Scientist: The target is a recombinase from Halochromatium, possibly one domain of it: MMLGPEQLSPEQIEKDNERLLSAFEQWLGDAGLSEATVDRHVTNISFFLEHFLQYYDAVDARNGAEYVAEFLGDWFIRKAMWSSEASIKGNAASLKKFYAFLAERGEVEQQVVKDLNQTIKAGMPLWLESMRRYMDLDEDEW

The starting nanobody, numbered sequentially along its chain, is: QVQLVESGGGLVQAGGSLRLSCAASGSTKYIYSWGWYRQAPGKQRELVAAIFHDGSTNYADSVKGRFTLSRDNAKNTVYLQMNSLKPEDTAVYYCNVMQKHEYWGQGTQVTVSS

Here is the predicted structure of the unmutated complex.
Amino acid sequence: MMLGPEQLSPEQIEKDNERLLSAFEQWLGDAGLSEATVDRHVTNISFFLEHFLQYYDAVDARNGAEYVAEFLGDWFIRKAMWSSEASIKGNAASLKKFYAFLAERGEVEQQVVKDLNQTIKAGMPLWLESMRRYMDLDEDEW
Amino acid sequence: QVQLVESGGGLVQAGGSLRLSCAASGSTKYIYSWGWYRQAPGKQRELVAAIFHDGSTNYADSVKGRFTLSRDNAKNTVYLQMNSLKPEDTAVYYCNVMQKHEYWGQGTQVTVSS
């Protein structure tokens, strides 16, 4: 593996995401989660890594935690057809597990996990309010 | 890469029923959205129904109560049960999968005669 500045090309990020998602799936299964629960978490993270983090510029999964507030508080609400208060909470849970998984592998620092957890705790009330407002605007445009 | 095979379209009288099937093969992991769009001549393609990976669904208002989407994970297939069909349901129906990339079926014609 090249030991350069740890920036991957878009093509390298795509392949790395496939590897990380497969490893995350295994890690969740080894923790004893049901197949349905594993699938939900992995699919949530696939959407985050493959769609959101690649939406503007290709962003390495290891650098993605700082974008979670933008994801859950704005982009997910507007772009995912299944966005809801429940799915915001579900995605938050998946993101916590994913970054804990990366930290366990030594791919991010534990401080990243701590910062992510605090970002989610502080942001969740505002994100759920934004989701409610978004649904109200959609109803008005009926 | 995902391949989608649609079946079940045809000609039916108003008030009748059809069941569309869409079978997926290839790399079918991490499907975010799986469902049906339709396009009538001279009109824009519109969402009919989709089922999401969290089990929730979305239906166009024009089909709510008449159409039911279901997913069989063991067969990698979604079904669209279309009841109480109307002439305005006449369109080409396209299966759609949203994954890392978006995939479309070839389309199946549904024609509802009055």

Colleague: All structures and binding effects here are computed predictions, not experimental findings.

Scientist: Does the K29L+Y32F candidate, with both swaps in CDR1, lose affinity for the target?

Colleague: Yes, predicted affinity falls sharply, and no reliable pose emerges. Binder K29 forms a salt bridge with target E25, while binder Y32 lies against target T43, S46, F47, H51 and W82, hydrogen-bonding to S46 and the F47 backbone. The swaps remove a charge and a hydroxyl together, so neither can be blamed alone. The starting design remains the current lead.

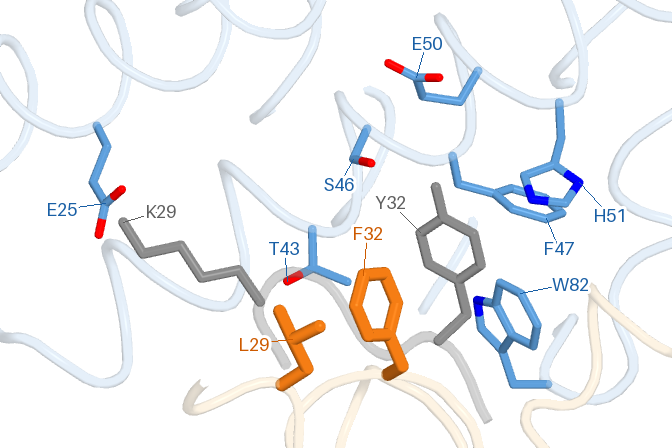
K29L+Y32F is overlaid on the earlier pose, with old side chains gray, new ones orange, and target residues including E25, S46 and F47 blue. Dashes in these pictures mark polar contacts in a single prediction; the text goes by what most predictions agree on, which may be fewer bonds.

Scientist: Could Y30E cost the binder some of its grip?

Colleague: Yes, the modelled grip loosens greatly. Y30 in CDR1 rests on the target's helical residues L21, V42 and S46. The candidate has no dependable pose, but a charged carboxylate is probably a poor substitute for a ring beside leucine and valine.

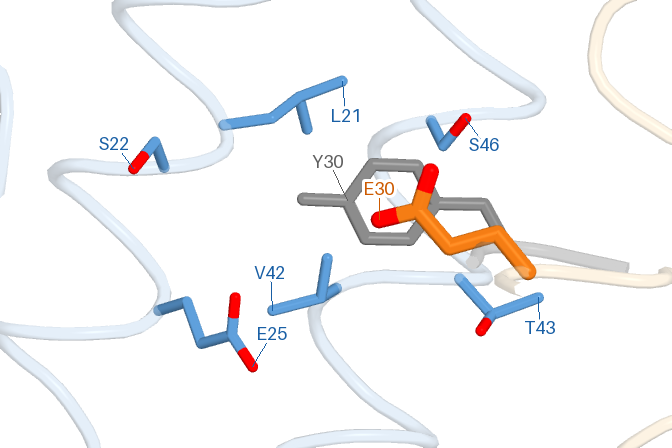
Y30E is shown with target L21, E25, V42 and S46.

Scientist: If D54E is the only difference from the current lead, does binding stay the same?

Colleague: No, it is predicted to increase. D54 in CDR2 only grazes target R40, W82 and S87, whereas glutamate settles against S87, plausibly because it is one carbon longer. The gain comes despite binder Y30 leaving target S46 and binder Y32 losing its bond to the target's F47 backbone. This becomes the current lead.

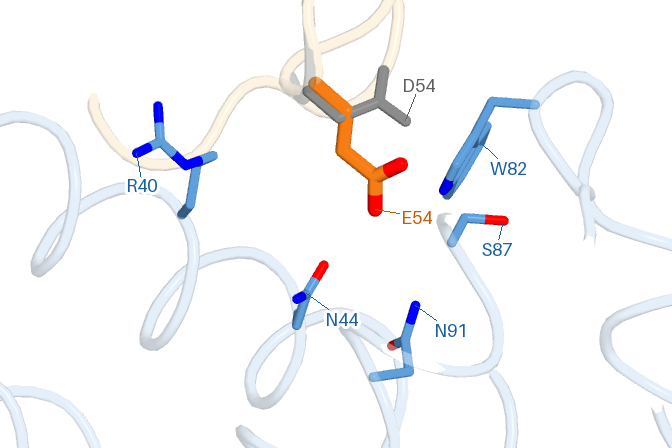
D54E is shown with target R40, W82 and S87.

Scientist: Can you say whether H53N+K100F is favourable for binding?

Colleague: It is predicted to be highly unfavourable. H53 in CDR2 touches target T43 and W82 and hydrogen-bonds to N44. K100 in CDR3 forms salt bridges with target E14 and E18, which phenylalanine cannot do. The candidate cannot be placed with confidence, and either swap could be responsible.

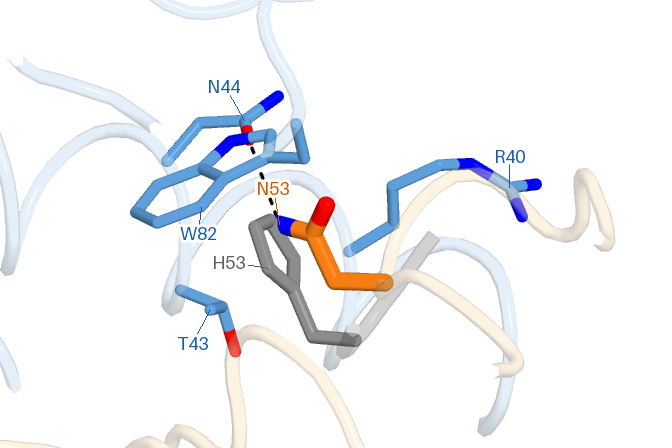
The H53N swap is shown with target T43, N44 and W82.

Scientist: Is I31R worth pursuing for binding?

Colleague: No, it is expected to bind far worse. I31 in CDR1 only brushes target T43, and the arginine version finds no convincing pose. The contacts don't explain so large a loss.

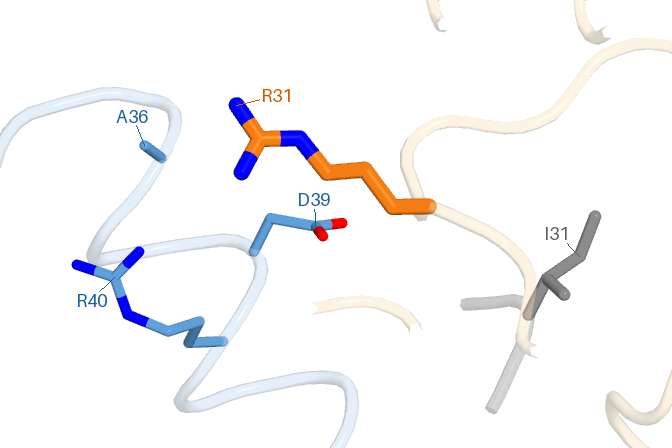
I31R is overlaid on the earlier pose near target A36, D39 and R40.

Scientist: Does H101N make the binder less effective?

Colleague: No, predicted binding is about equal. H101 in CDR3 hardly reaches target E14, and asparagine makes no lasting contact, so there seems little to lose. Binder E54 also trades target S87 for W82. The current lead keeps H101.

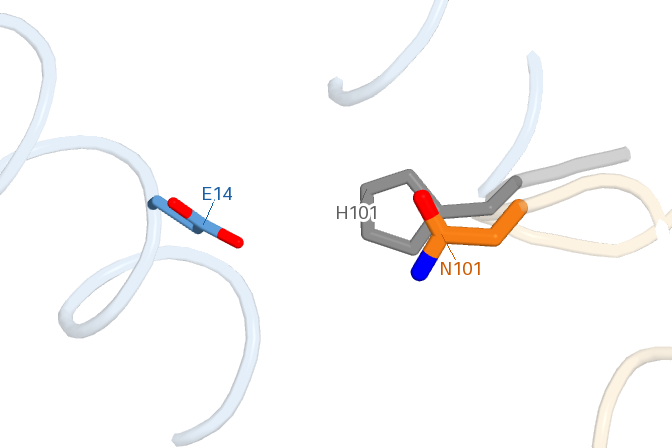
H101N is shown with target E14.

Scientist: Does the Y32F+E54D candidate lose affinity?

Colleague: Yes, computed affinity drops steeply, with no trustworthy pose. Binder Y32, lying against target T43, F47, H51 and W82, loses its hydroxyl, and the glutamate that reaches target S87 is shortened again. Undoing the earlier gain may contribute, but this comparison doesn't separate the swaps.

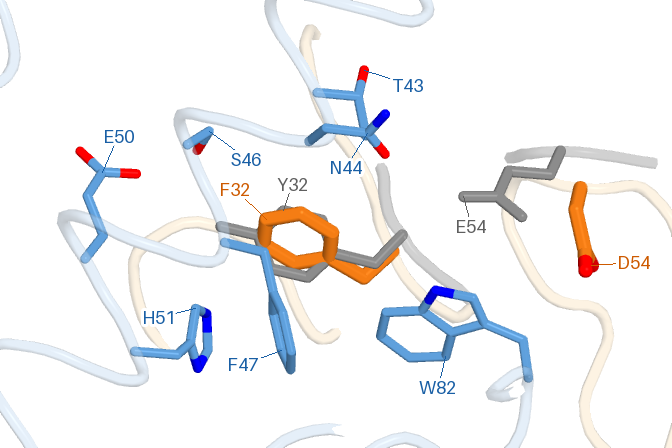
Y32F+E54D is shown with target T43, F47, H51 and W82.

Scientist: Could Y32L+F52L weaken the grip?

Colleague: No, the predicted grip stays about as before. Binder L32 keeps target F47, H51 and W82, though not T43. In CDR2, L52 covers the target's loop residues M81 and W82 as phenylalanine does, and binder Y30 picks up target L21 and S46. Leucine appears to supply enough hydrophobic surface at both positions, but the current lead is unchanged.

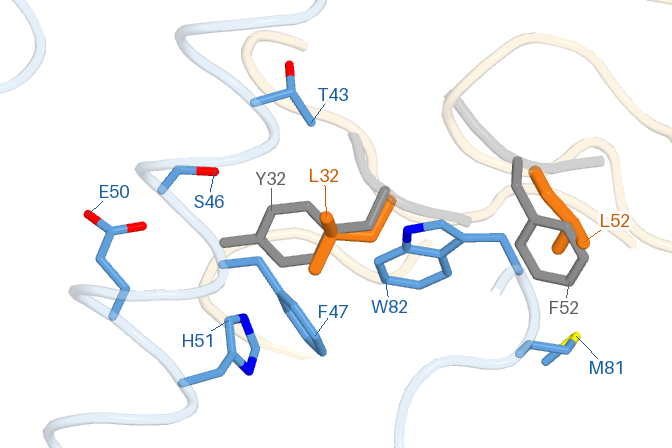
Y32L+F52L is shown with target F47, H51, M81 and W82.

Scientist: With F52I+K100R as the only difference, does binding remain the same?

Colleague: No, modelled binding decreases greatly. Binder I52 holds target W82 but loses M81. Binder R100 keeps target E50 but, despite its positive charge, lacks lysine's salt bridges to E14 and E18. Binder H53 and E54 also lose target W82 and S87, respectively. Side-chain shape may matter at either swapped position, even when the chemistry is similar.

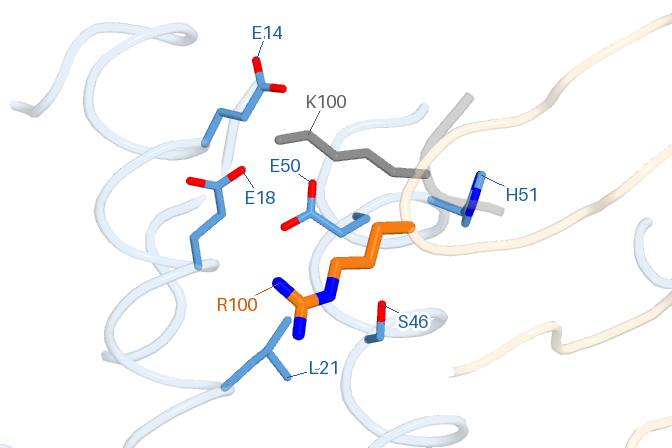
The K100R swap is shown with target E14, E18 and E50.

Scientist: Is H53N on its own a favourable change?

Colleague: No, the prediction is strongly unfavourable. Asparagine still touches target T43, but gives up histidine's packing on W82 and hydrogen bond to N44, while binder E54 loses target S87. Histidine probably suits this spot because one ring offers both a flat face and hydrogen-bonding nitrogens.

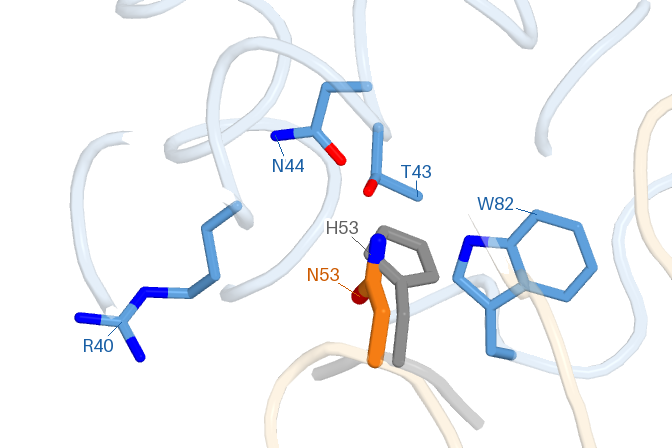
H53N is shown with target R40, T43, N44 and W82.

Scientist: Is F52M+Q99N worth pursuing?

Colleague: Not for binding, which is predicted to be roughly unchanged. Binder M52 keeps target W82 but not M81, and N99 in CDR3 lacks glutamine's backbone hydrogen bond to target H51. The pose shifts, with binder K29 and Y30 releasing target E25. Binder Y32 leaves target H51 for F76 and N91, and binder Y30 gains target S46, which may compensate. Neither swap is kept.

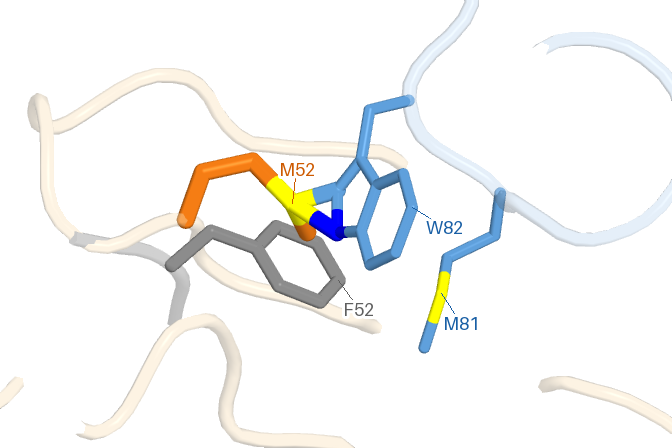
The F52M swap is shown with target M81 and W82.

Scientist: Does Y32F alone render the binder less effective?

Colleague: No, it is modelled as about equally effective, and the current lead stays. The ring retains target F47, H51 and W82 while losing T43, and binder Y30 gains target S46. The hydroxyl looks dispensable here. Both earlier candidates with F32 carry binder D54, so this tolerance may depend on E54.

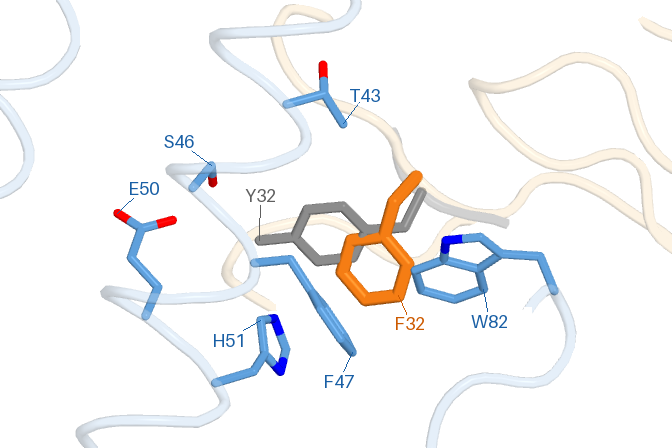
Y32F is shown with target T43, F47, H51 and W82.

Scientist: Does Y30F+S56T lose affinity for the target?

Colleague: Yes, predicted affinity is lower. In the current lead, Y30 hydrogen-bonds to target E25 and rests on V42 and T43. Phenylalanine touches all of these, plus target D39, but cannot make that bond. Position 56 in CDR2 only skims target W82 either way. The missing hydroxyl is a plausible cause, though it isn't isolated.

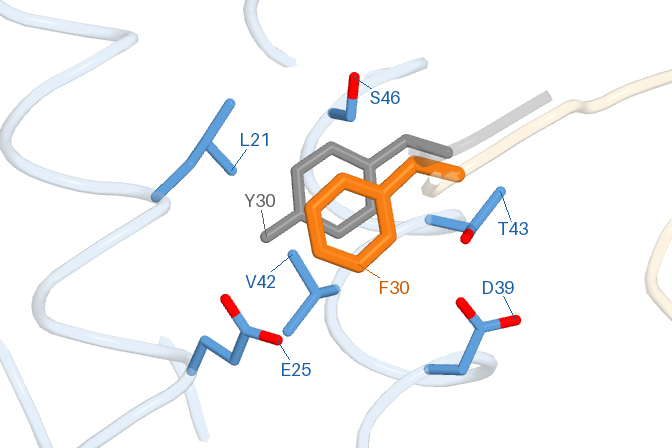
The Y30F swap is shown with target E25, D39, V42 and T43.

Scientist: Could Y30V cost some grip?

Colleague: Yes, the computed grip is much looser. Valine keeps only target T43, losing V42 and the bond to E25, probably because it is too short. New hydrogen bonds from binder Y32 to target E50 and the F47 backbone don't rescue it, nor does binder E54 moving from target S87 to W82.

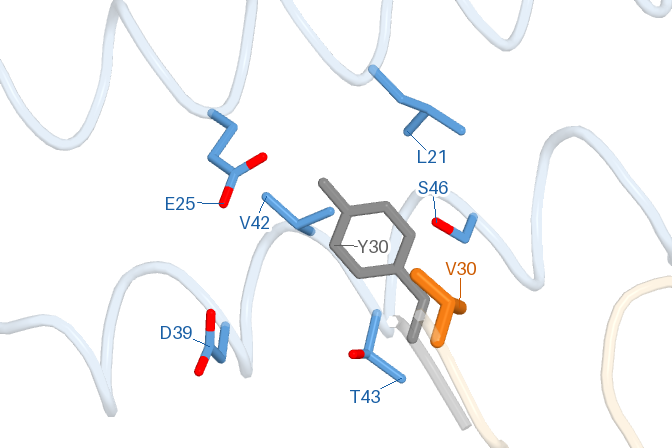
Y30V is shown with target E25, V42 and T43.

Scientist: If Y32R is the only change, does binding hold steady?

Colleague: No, it is predicted to fall sharply. Arginine still lies against target F47, H51 and W82 and even hydrogen-bonds to H51, but it loses T43, and binder Q99 loses its backbone bond to target H51. Placing a charge in this largely aromatic patch may cost more than the new bond repays.

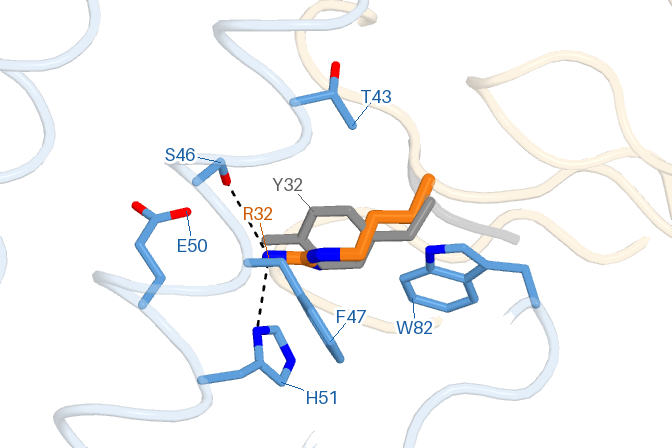
Y32R is shown with target F47, E50, H51 and W82.

Scientist: Would you call Y30W favourable for binding?

Colleague: Yes, it is predicted to be favourable. Tryptophan gives up target T43 and the bond to E25, but keeps V42 and spreads onto L21 and S22. Binder E54 also gains target W82. The larger ring system probably covers this partly hydrophobic helical surface better. Y30W joins D54E in the current lead.

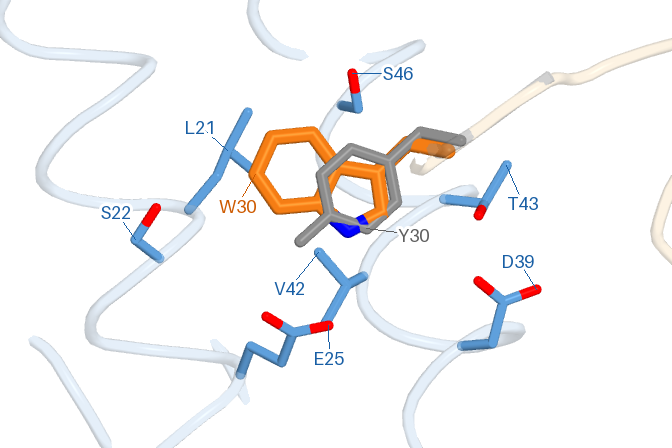
Y30W is shown with target L21, S22, E25 and V42.

Scientist: Is W30Q worth taking further?

Colleague: No, it is expected to bind far worse. Glutamine touches target V42, T43 and S46 but abandons L21 and S22, and binder Y32 loses a hydrogen bond to target H51. A flexible polar chain seems unable to replace a broad aromatic face, so W30 stays.

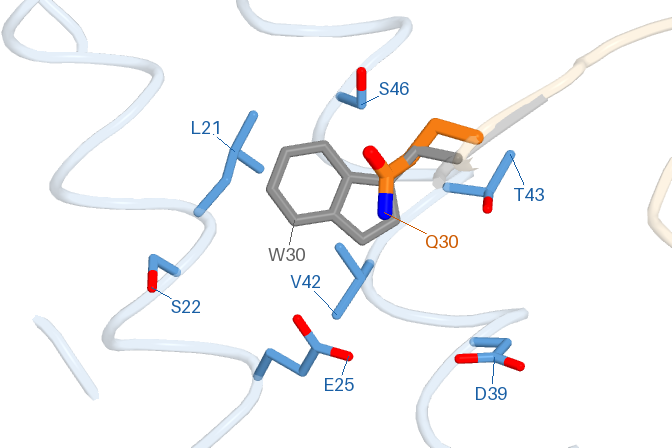
W30Q is shown with target L21, S22, V42 and S46.

Scientist: Does Y32W+K100V make the binder less effective?

Colleague: No, it is predicted to bind more effectively. Binder W32 keeps target F47, H51 and a hydrogen bond to S46, and adds E50, while giving up T43, W82 and the bond to H51. Binder V100 still touches target E50 but loses the salt bridges to E14 and E18. Binder H101 now hydrogen-bonds to target E14, and binder Q99 loses its backbone bond to target H51. The new contacts may outweigh the losses, though neither swap can take the credit alone. Both are carried forward.

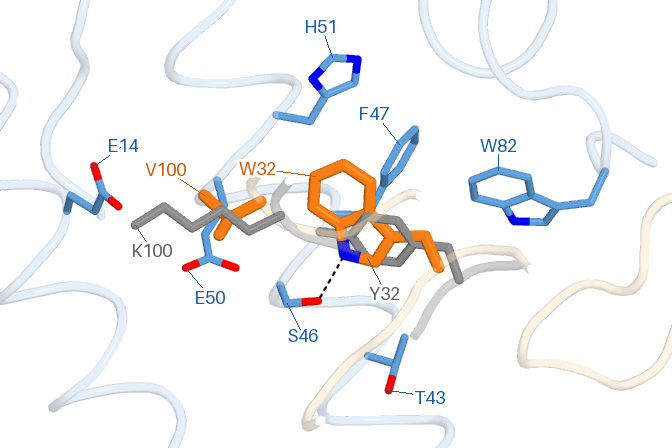
Y32W+K100V is shown with target E14, S46, F47, E50 and H51.

Scientist: Which design is best overall?

Colleague: The one carrying Y30W+Y32W+D54E+K100V, which has a confidently modelled interface and is predicted to bind far better than the start: QVQLVESGGGLVQAGGSLRLSCAASGSTKWIWSWGWYRQAPGKQRELVAAIFHEGSTNYADSVKGRFTLSRDNAKNTVYLQMNSLKPEDTAVYYCNVMQVHEYWGQGTQVTVSS

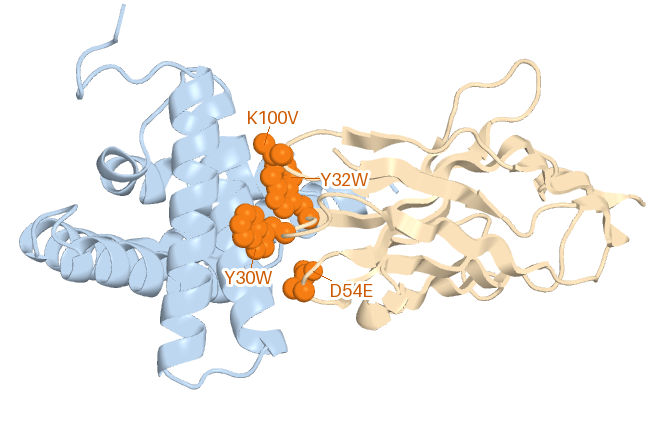
The whole final complex shows the target in pale blue, the binder in pale orange, and side chains that differ from the start as orange spheres.

Scientist: What does this target want from a binder?

Colleague: The predictions favour large aromatics in CDR1 against the target's helices. Binder position 30 does best with tryptophan, which ends up on target E18, L21, S22 and V42. Binder position 32 suits an uncharged ring or leucine beside target F47 and H51, with tryptophan favoured alongside binder V100.

In CDR2, they favour a hydrophobic residue at 52 against target M81 and W82, histidine at 53 between target N44 and W82, and glutamate over aspartate at 54. Binder K29 pairs with target E25, framework D61 touches target W142, and CDR3 meets target E14 and E50, but none of these contacts is shown to be essential.

Avoid small or non-aromatic polar residues at binder position 30, arginine at 31 or 32, and asparagine at 53. Treat conservative-looking pairs such as F52I+K100R with caution, since matching charge or hydrophobicity doesn't ensure the same predicted binding.